User: The target is a LuxR C-terminal-related transcriptional regulator from Pseudomonadota: YKRLSPKESEVLRLFAEGFLVTEIAKKLNRSIKTISSQKKSAMMKLGVENDIALLNYLSSVTLSPTDKE

The starting antibody Fv is: VH: QVQLQQSGSELVRPGASVKLSCKASGYTFTDFLMHWVKQRPGQGLEWIGTIRPSDGNTYYDEKFKNKATLTVDTSSSTAFMQLSSLTSEDSAVYFCTRQPLTGTPEDAGNYWGQGTLVTVSA VL: QAVVTQESALTTSPGETVTLTCRSSTGAILDIIYVNWVQEKPDHFFTGLIGDTSYRNPGVPARFSGSLIGHKAALTITGAQTEDESVYFCALSLSRVMVFGGGTKLTVL

Modelled complex:
Amino acid sequence: YKRLSPKESEVLRLFAEGFLVTEIAKKLNRSIKTISSQKKSAMMKLGVENDIALLNYLSSVTLSPTDKE
Amino acid sequence: QVQLQQSGSELVRPGASVKLSCKASGYTFTDFLMHWVKQRPGQGLEWIGTIRPSDGNTYYDEKFKNKATLTVDTSSSTAFMQLSSLTSEDSAVYFCTRQPLTGTPEDAGNYWGQGTLVTVSA
Amino acid sequence: QAVVTQESALTTSPGETVTLTCRSSTGAILDIIYVNWVQEKPDHFFTGLIGDTSYRNPGVPARFSGSLIGHKAALTITGAQTEDESVYFCALSLSRVMVFGGGTKLTVL
């Protein structure tokens, strides 16, 4: 229930959209290392340990039934 | 100025198809998602589906998966929605509205098309 | 399935502050959720008021503000005016999904 920074929210919104870290880096004009760090920081704030748990969390906050990605 | 200009009203027969358009201007069309929304009198607003113009990727509400088809023409900055096998339940006003993919403050603006009335009549 | 709930109706008076709320059945509205507020005008015309929780569209009067309060999204009208009598919808979105609240009819007497 911790607040995300604006940059962390931006990364997670694009991750929820289905973009790869490399694609997110291009879209936001940041290095891959920066995007990975921001994602990891967001994951720590959300209490999720890995990408599967993150995707499950993002699915639980989507507002309709989640289609398989 | 951000503007979403929708096509004119449609009077169509049951069983036919109709293709509605939403022309975007005043922003980079491929930097935003486009949502389509249905309004029937007394029923509030229903989300139909969303298209990502950069690659044409779509996602539909389950109710509309076999009713609506979303496409784009990026060269004209225009989104389209085709409604098929029309019934009286499809008589409504249909809107387009954009959603940012990235988070600059100016991109957060909440803009809607003016709506397109579709009337399905025997 | 997410259900987005708004007050069905609220009544206020000119000059008063009124707050419309928007709640999700999935729990607290998180920072990653886009929250939009839109005003229904006559003849099924809609005017966007607020995007991304708190961004006021150009031309929208400063008396309109958006925020997250506790677990909900809020639209606050500070010093309501008679022309604010209308129906207000919230919309929540993430990725390619959007869900609308049922709308709040605001009466200004």

Where do they meet?

Expert: The light chain covers a hydrophobic patch around target Val61 and Leu63. Nearby, light Asp31 and Asp52 pair with target Arg3 and Arg13 respectively, while heavy Arg52 and light Arg96 share target Glu17. All structures and effects here come from computation, not experiment. Numbering is sequential along each chain, and binder residues are marked heavy or light.

User: Is the variant with heavy Thr102→Leu plus light Leu92→Val and Leu94→Trp predicted to bind better, worse, or the same as the start?

Expert: Worse. Light Trp94 extends to target Leu58, Val61 and Leu63, and heavy Leu102 trades target Leu28 for Leu14 and Lys27. Elsewhere, packing contacts with target Glu17, Phe19 and Asp67 are lost, which may outweigh the gains.

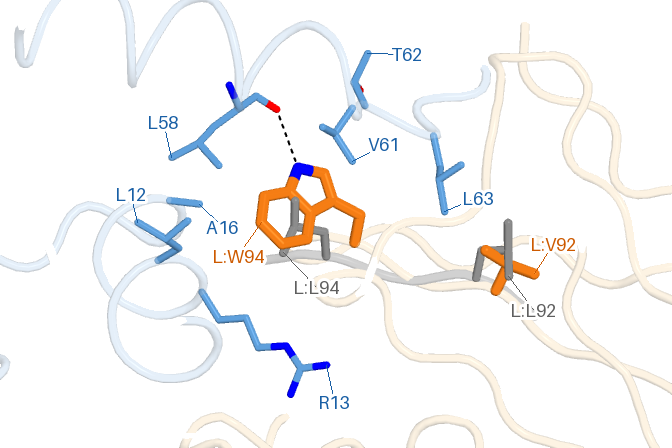
Light Leu94→Trp and Leu92→Val near target Leu58 and Leu63, with old side chains gray, new ones orange and target residues blue. These views use one predicted model apiece and draw its polar contacts as dashes; the text goes by what most predictions agree on, which may be fewer bonds.

User: Verdict on heavy Tyr59→His with light Ile32→Gln, Tyr34→Leu and Arg96→Tyr?

Expert: Strongly detrimental in the prediction, with no reliable placement on the target. The original residues touch target Asp67, Leu12, Arg13 and Glu17 respectively. Losing the light Arg96 salt bridge or putting polar glutamine against target Leu12 could each contribute.

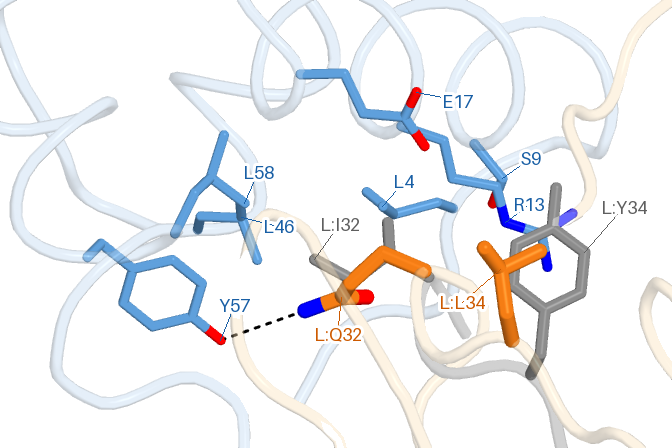
Light Ile32→Gln and Tyr34→Leu near target Ser9 and Arg13.

User: Report the expected binding outcome of heavy Arg52→Met with light Asp31→Asn, Tyr34→Arg and Val97→Gln.

Expert: Likely impaired. Neutralizing heavy Arg52 and light Asp31 removes salt bridges to target Glu17 and Arg3, and light Arg34 puts a positive charge beside target Arg13. A new hydrogen bond from light Gln97 to the target Ser64 backbone apparently cannot compensate.

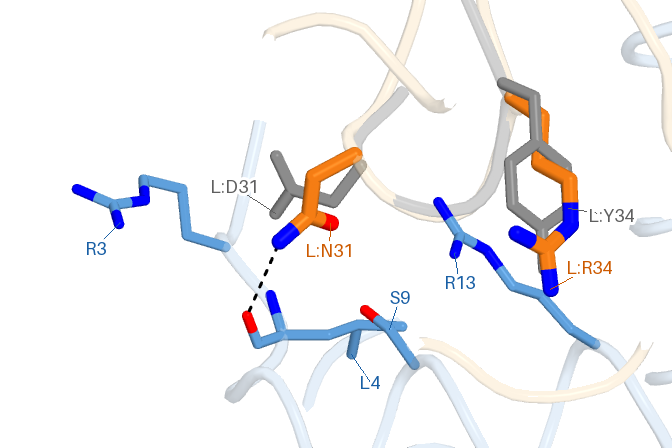
Light Asp31→Asn and Tyr34→Arg near target Arg3 and Arg13.

User: Is heavy Leu33→Phe with light Leu30→Asp, Ile32→Val and Ser95→Glu a predicted improvement?

Expert: No, it's a large step backward, leaving no trustworthy complex. Light Leu30 normally rests on target Tyr57 and Val61, and light Ser95 hydrogen-bonds to target Glu17. Carboxylates plausibly suit neither spot, one being hydrophobic and the other already negative.

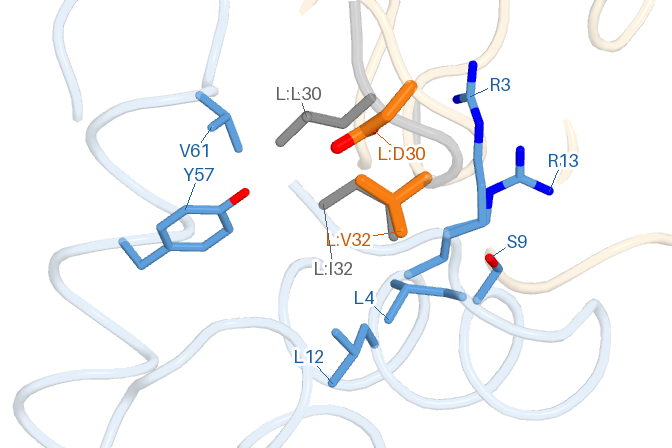
Light Ile32→Val and Leu30→Asp, laid onto the earlier pose, near target Leu12, Tyr57 and Val61.

User: How is the computed favourability of binding affected by heavy Leu101→Met with light Ile32→Gln and Asp52→Trp?

Expert: It goes down sharply, and the binding geometry becomes uncertain. Tryptophan cannot replace the salt bridge from light Asp52 to target Arg13, and glutamine may spoil the fit of light Ile32 against target Ser9 and Leu12.

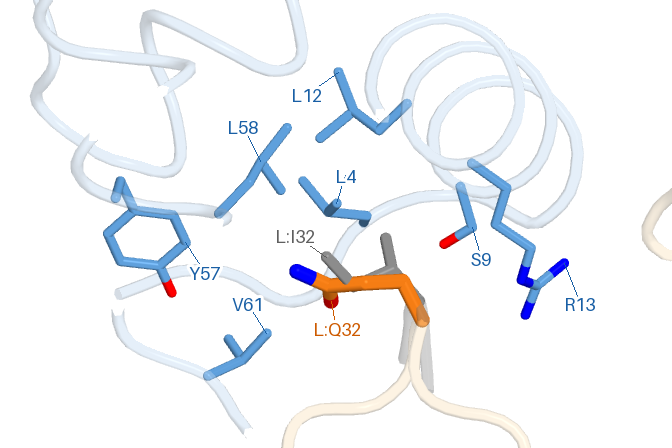
Light Ile32→Gln near target Ser9, Leu12 and Arg13.

User: Quick sanity check on heavy Gly103→Pro with light Leu30→Ile and Tyr34→Leu: gain, loss, or wash?

Expert: A predicted loss, so the start remains the best design so far. Both light positions keep their partners, and heavy Pro103 adds packing against target Arg13. The contacts don't explain this result.

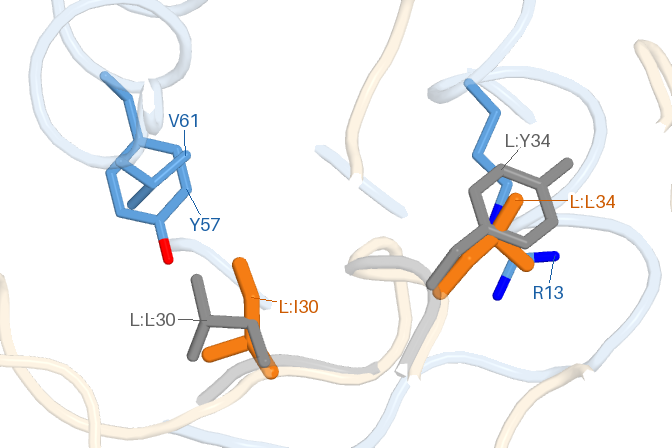
Light Leu30→Ile and Tyr34→Leu near target Arg13, Tyr57 and Val61.

User: Is heavy Pro105→Ser and Asp107→Tyr with light Ile33→Tyr expected to bind better, worse, or the same?

Expert: Better, and all three mutations carry forward. Light Ile33 only grazes the target, whereas tyrosine lies against target Leu63 and hydrogen-bonds to the Val61 backbone, while its own backbone bonds to target Arg13. Neither heavy position makes a lasting contact, so light Tyr33 is the likeliest cause, though it isn't tested alone.

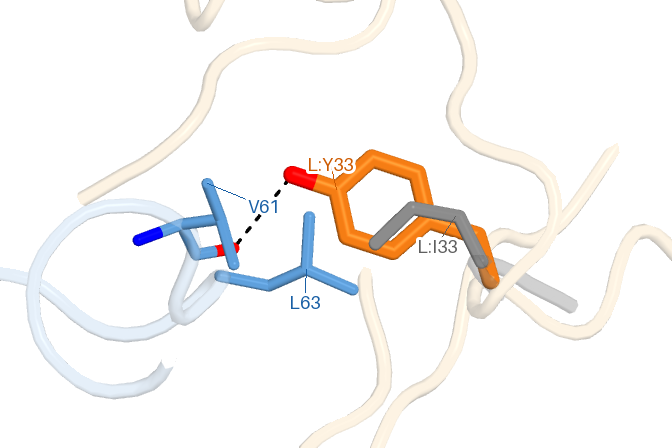
Light Ile33→Tyr near target Val61 and Leu63.

User: Verdict on heavy Gly103→Leu with light Asp52→Ala, Ser95→Val and Val97→Pro?

Expert: Predicted to be severely detrimental, with no dependable bound structure. Light Ala52 cannot form the salt bridge to target Arg13, nor light Val95 the side-chain hydrogen bond to target Glu17. Proline may also distort the loop beside target Leu63.

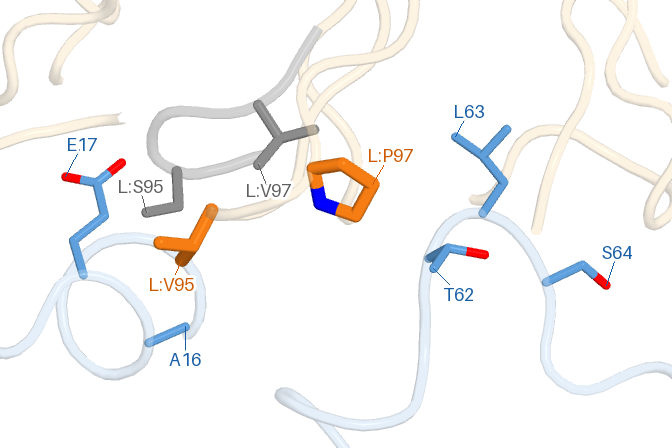
Light Ser95→Val and Val97→Pro near target Glu17, Leu63 and Ser64.

User: Report the expected outcome of heavy Gln99→Arg and Thr104→Tyr with light Val35→Lys, relative to the best design so far.

Expert: Likely comparable, so none is kept. Heavy Arg99 gains a salt bridge to target Glu17 as heavy Arg52 loses its own. Heavy Tyr104, like the threonine, only brushes target Glu10, and light Lys35 brings a like charge near target Arg13.

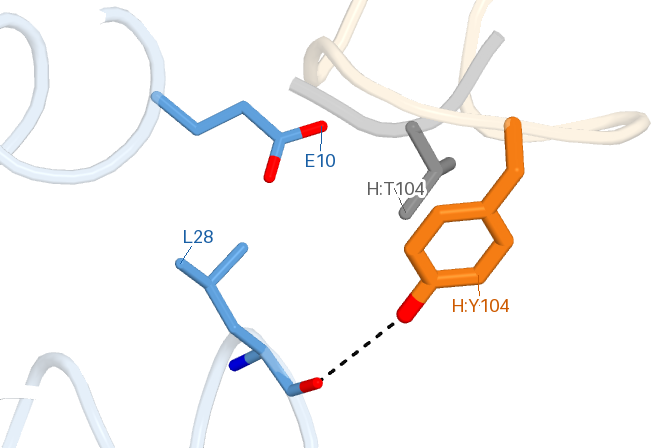
Heavy Thr104→Tyr near target Glu10 and Leu28.

User: Is heavy Gly103→Thr and Asn110→Thr with light Tyr33→Ile and Leu94→Phe an improvement?

Expert: No, it's a predicted step backward. Heavy Thr103 gains hydrogen bonds to target Glu10, and light Phe94 packs more fully than leucine. However, reverting light Tyr33 gives up its hold on target Val61 and Leu63, and heavy Tyr59 loses a bond to target Ser64. Those losses may dominate.

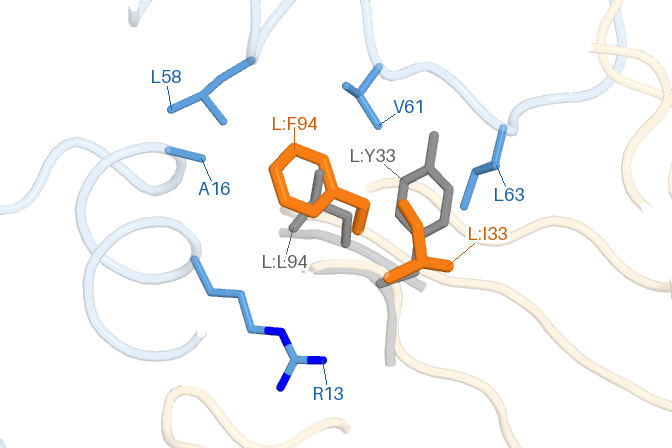
Light Leu94→Phe and Tyr33→Ile near target Leu58, Val61 and Leu63.

User: How do light Ile32→Val, Leu92→Gln and Val97→Ile affect the modelled favourability of binding?

Expert: It drops steeply, and no convincing complex emerges. Valine shortens the side chain resting on target Ser9 and Leu12, while glutamine brings a polar group to target Leu63. Either could undermine hydrophobic packing.

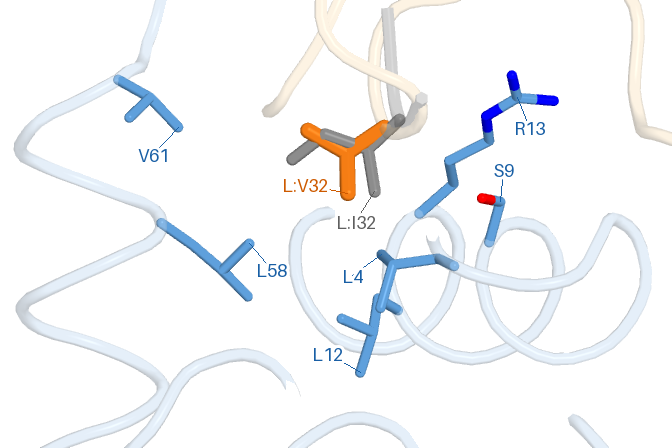
Light Ile32→Val near target Ser9 and Leu12.

User: Heavy Gly103→Asn with light Tyr33→Leu and Arg96→Lys: gain, loss, or wash?

Expert: A predicted wash, and nothing carries forward. Light Leu33 loses the tyrosine's contacts with target Val61 and Leu63, while light Lys96 preserves the salt bridge to target Glu17. Heavy Asn103 adds hydrogen bonds to target Pro6, Ser9, Glu10 and Arg13, perhaps balancing the loss.

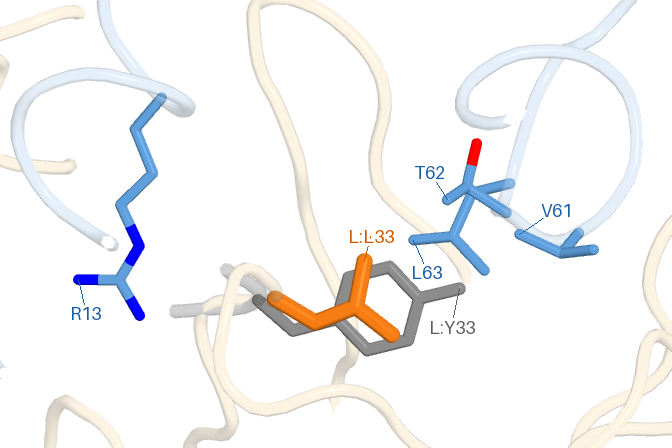
Light Tyr33→Leu near target Arg13, Val61 and Leu63.

User: Is the variant with light Tyr34→Trp, Leu94→Phe and Val99→Met predicted to bind better, worse, or the same?

Expert: Better, making it the best design so far. Light Phe94 turns glancing contacts into packing against target Ala16, Leu58 and Leu63. Light Met99 also settles onto target Leu63, and light Trp34 stays against target Arg13. Larger nonpolar side chains seem to fill this patch better, although light Phe94 also appears in an earlier losing variant, so the combination matters.

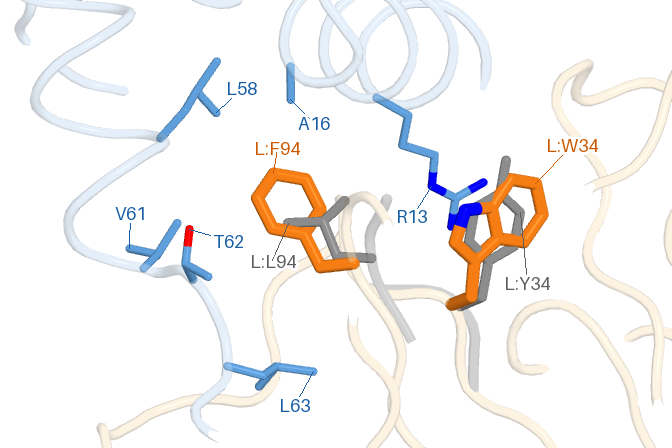
Light Leu94→Phe and Tyr34→Trp near target Arg13, Ala16, Leu58 and Leu63.

User: Verdict on heavy Pro53→Phe, Thr58→Val and Thr104→Tyr with light Ser93→Trp?

Expert: Beneficial in the prediction, and all four are kept. The binder shifts, and heavy Tyr104 hydrogen-bonds to target Glu10 and Arg30. Heavy Asp31 and Ser54 engage target Lys27, while some contacts with target Glu17 disappear. The other three new residues make little or no contact. Since the same tyrosine gains nothing in an earlier variant, its bonds probably depend on the shift.

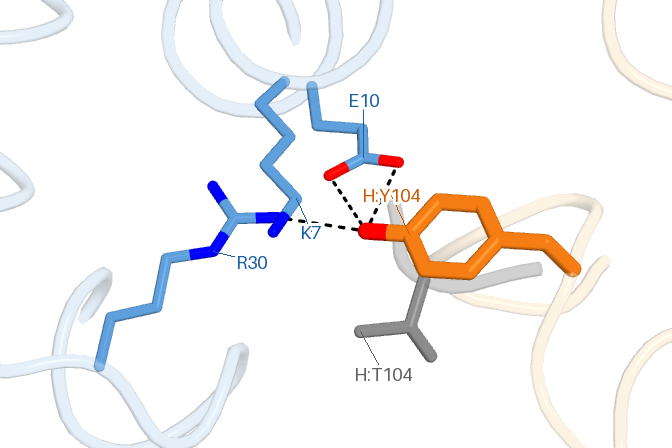
Heavy Thr104→Tyr near target Glu10 and Arg30, with the old binder laid onto the new pose.

User: Report the expected binding outcome of light Tyr33→Phe, Trp34→Tyr, Val97→Tyr and Met99→Val.

Expert: Likely impaired. Light Phe33 lacks the hydroxyl to bond with the target Val61 backbone, and light Val99 scarcely reaches target Leu63. Both new tyrosines maintain packing, but heavy Tyr104 loses its hydrogen bond to target Glu10. No single mutation can be blamed.

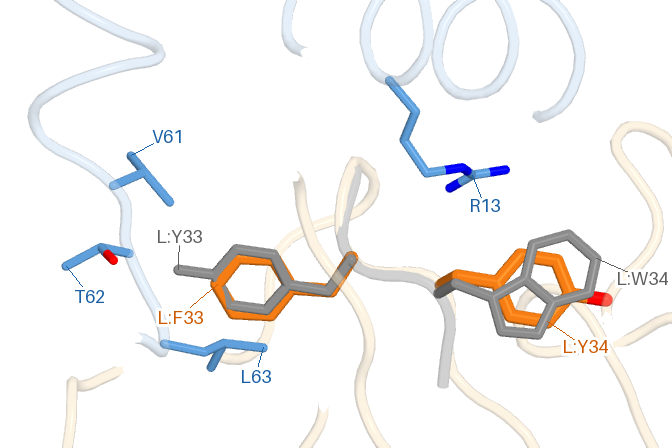
Light Tyr33→Phe and Trp34→Tyr near target Arg13, Val61 and Leu63.

User: Which design is best overall?

Expert: The one combining heavy Pro53→Phe, Thr58→Val, Thr104→Tyr, Pro105→Ser and Asp107→Tyr with light Ile33→Tyr, Tyr34→Trp, Ser93→Trp, Leu94→Phe and Val99→Met. It is predicted to bind far better than the start, with a confidently modelled interface.

Its sequence is: VH: QVQLQQSGSELVRPGASVKLSCKASGYTFTDFLMHWVKQRPGQGLEWIGTIRFSDGNVYYDEKFKNKATLTVDTSSSTAFMQLSSLTSEDSAVYFCTRQPLTGYSEYAGNYWGQGTLVTVSA VL: QAVVTQESALTTSPGETVTLTCRSSTGAILDIYWVNWVQEKPDHFFTGLIGDTSYRNPGVPARFSGSLIGHKAALTITGAQTEDESVYFCALWFSRVMMFGGGTKLTVL

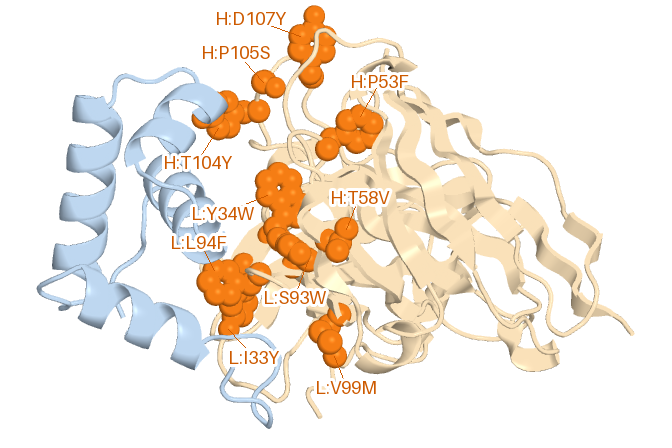
The final complex, with the target pale blue, the binder pale orange and side chains that differ from the start as orange spheres.

User: What does this target want from a binder?

Expert: The mutations come in groups, so individual preferences are inferences. The predictions favor nonpolar coverage of target Leu58, Val61 and Leu63, shared among light Leu30, Leu92, Phe94, Val97 and Met99. Light Tyr33 adds both a ring and a hydrogen bond there.

Around that patch, they favor complementary charges: light Asp31 for target Arg3, light Asp52 for target Arg13, heavy Arg52 for target Glu17 and heavy Asp31 for target Lys27. They also favor aromatic light Trp34 against target Arg13 and, in the shifted pose, heavy Tyr104 bonding to target Glu10 and Arg30.

They argue most strongly against replacing light Ile32, Asp52 or Ser95, since every variant that does so loses a reliable pose. They also discourage leucine or arginine at light position 34, and charged or polar replacements for light Leu30 and Leu92.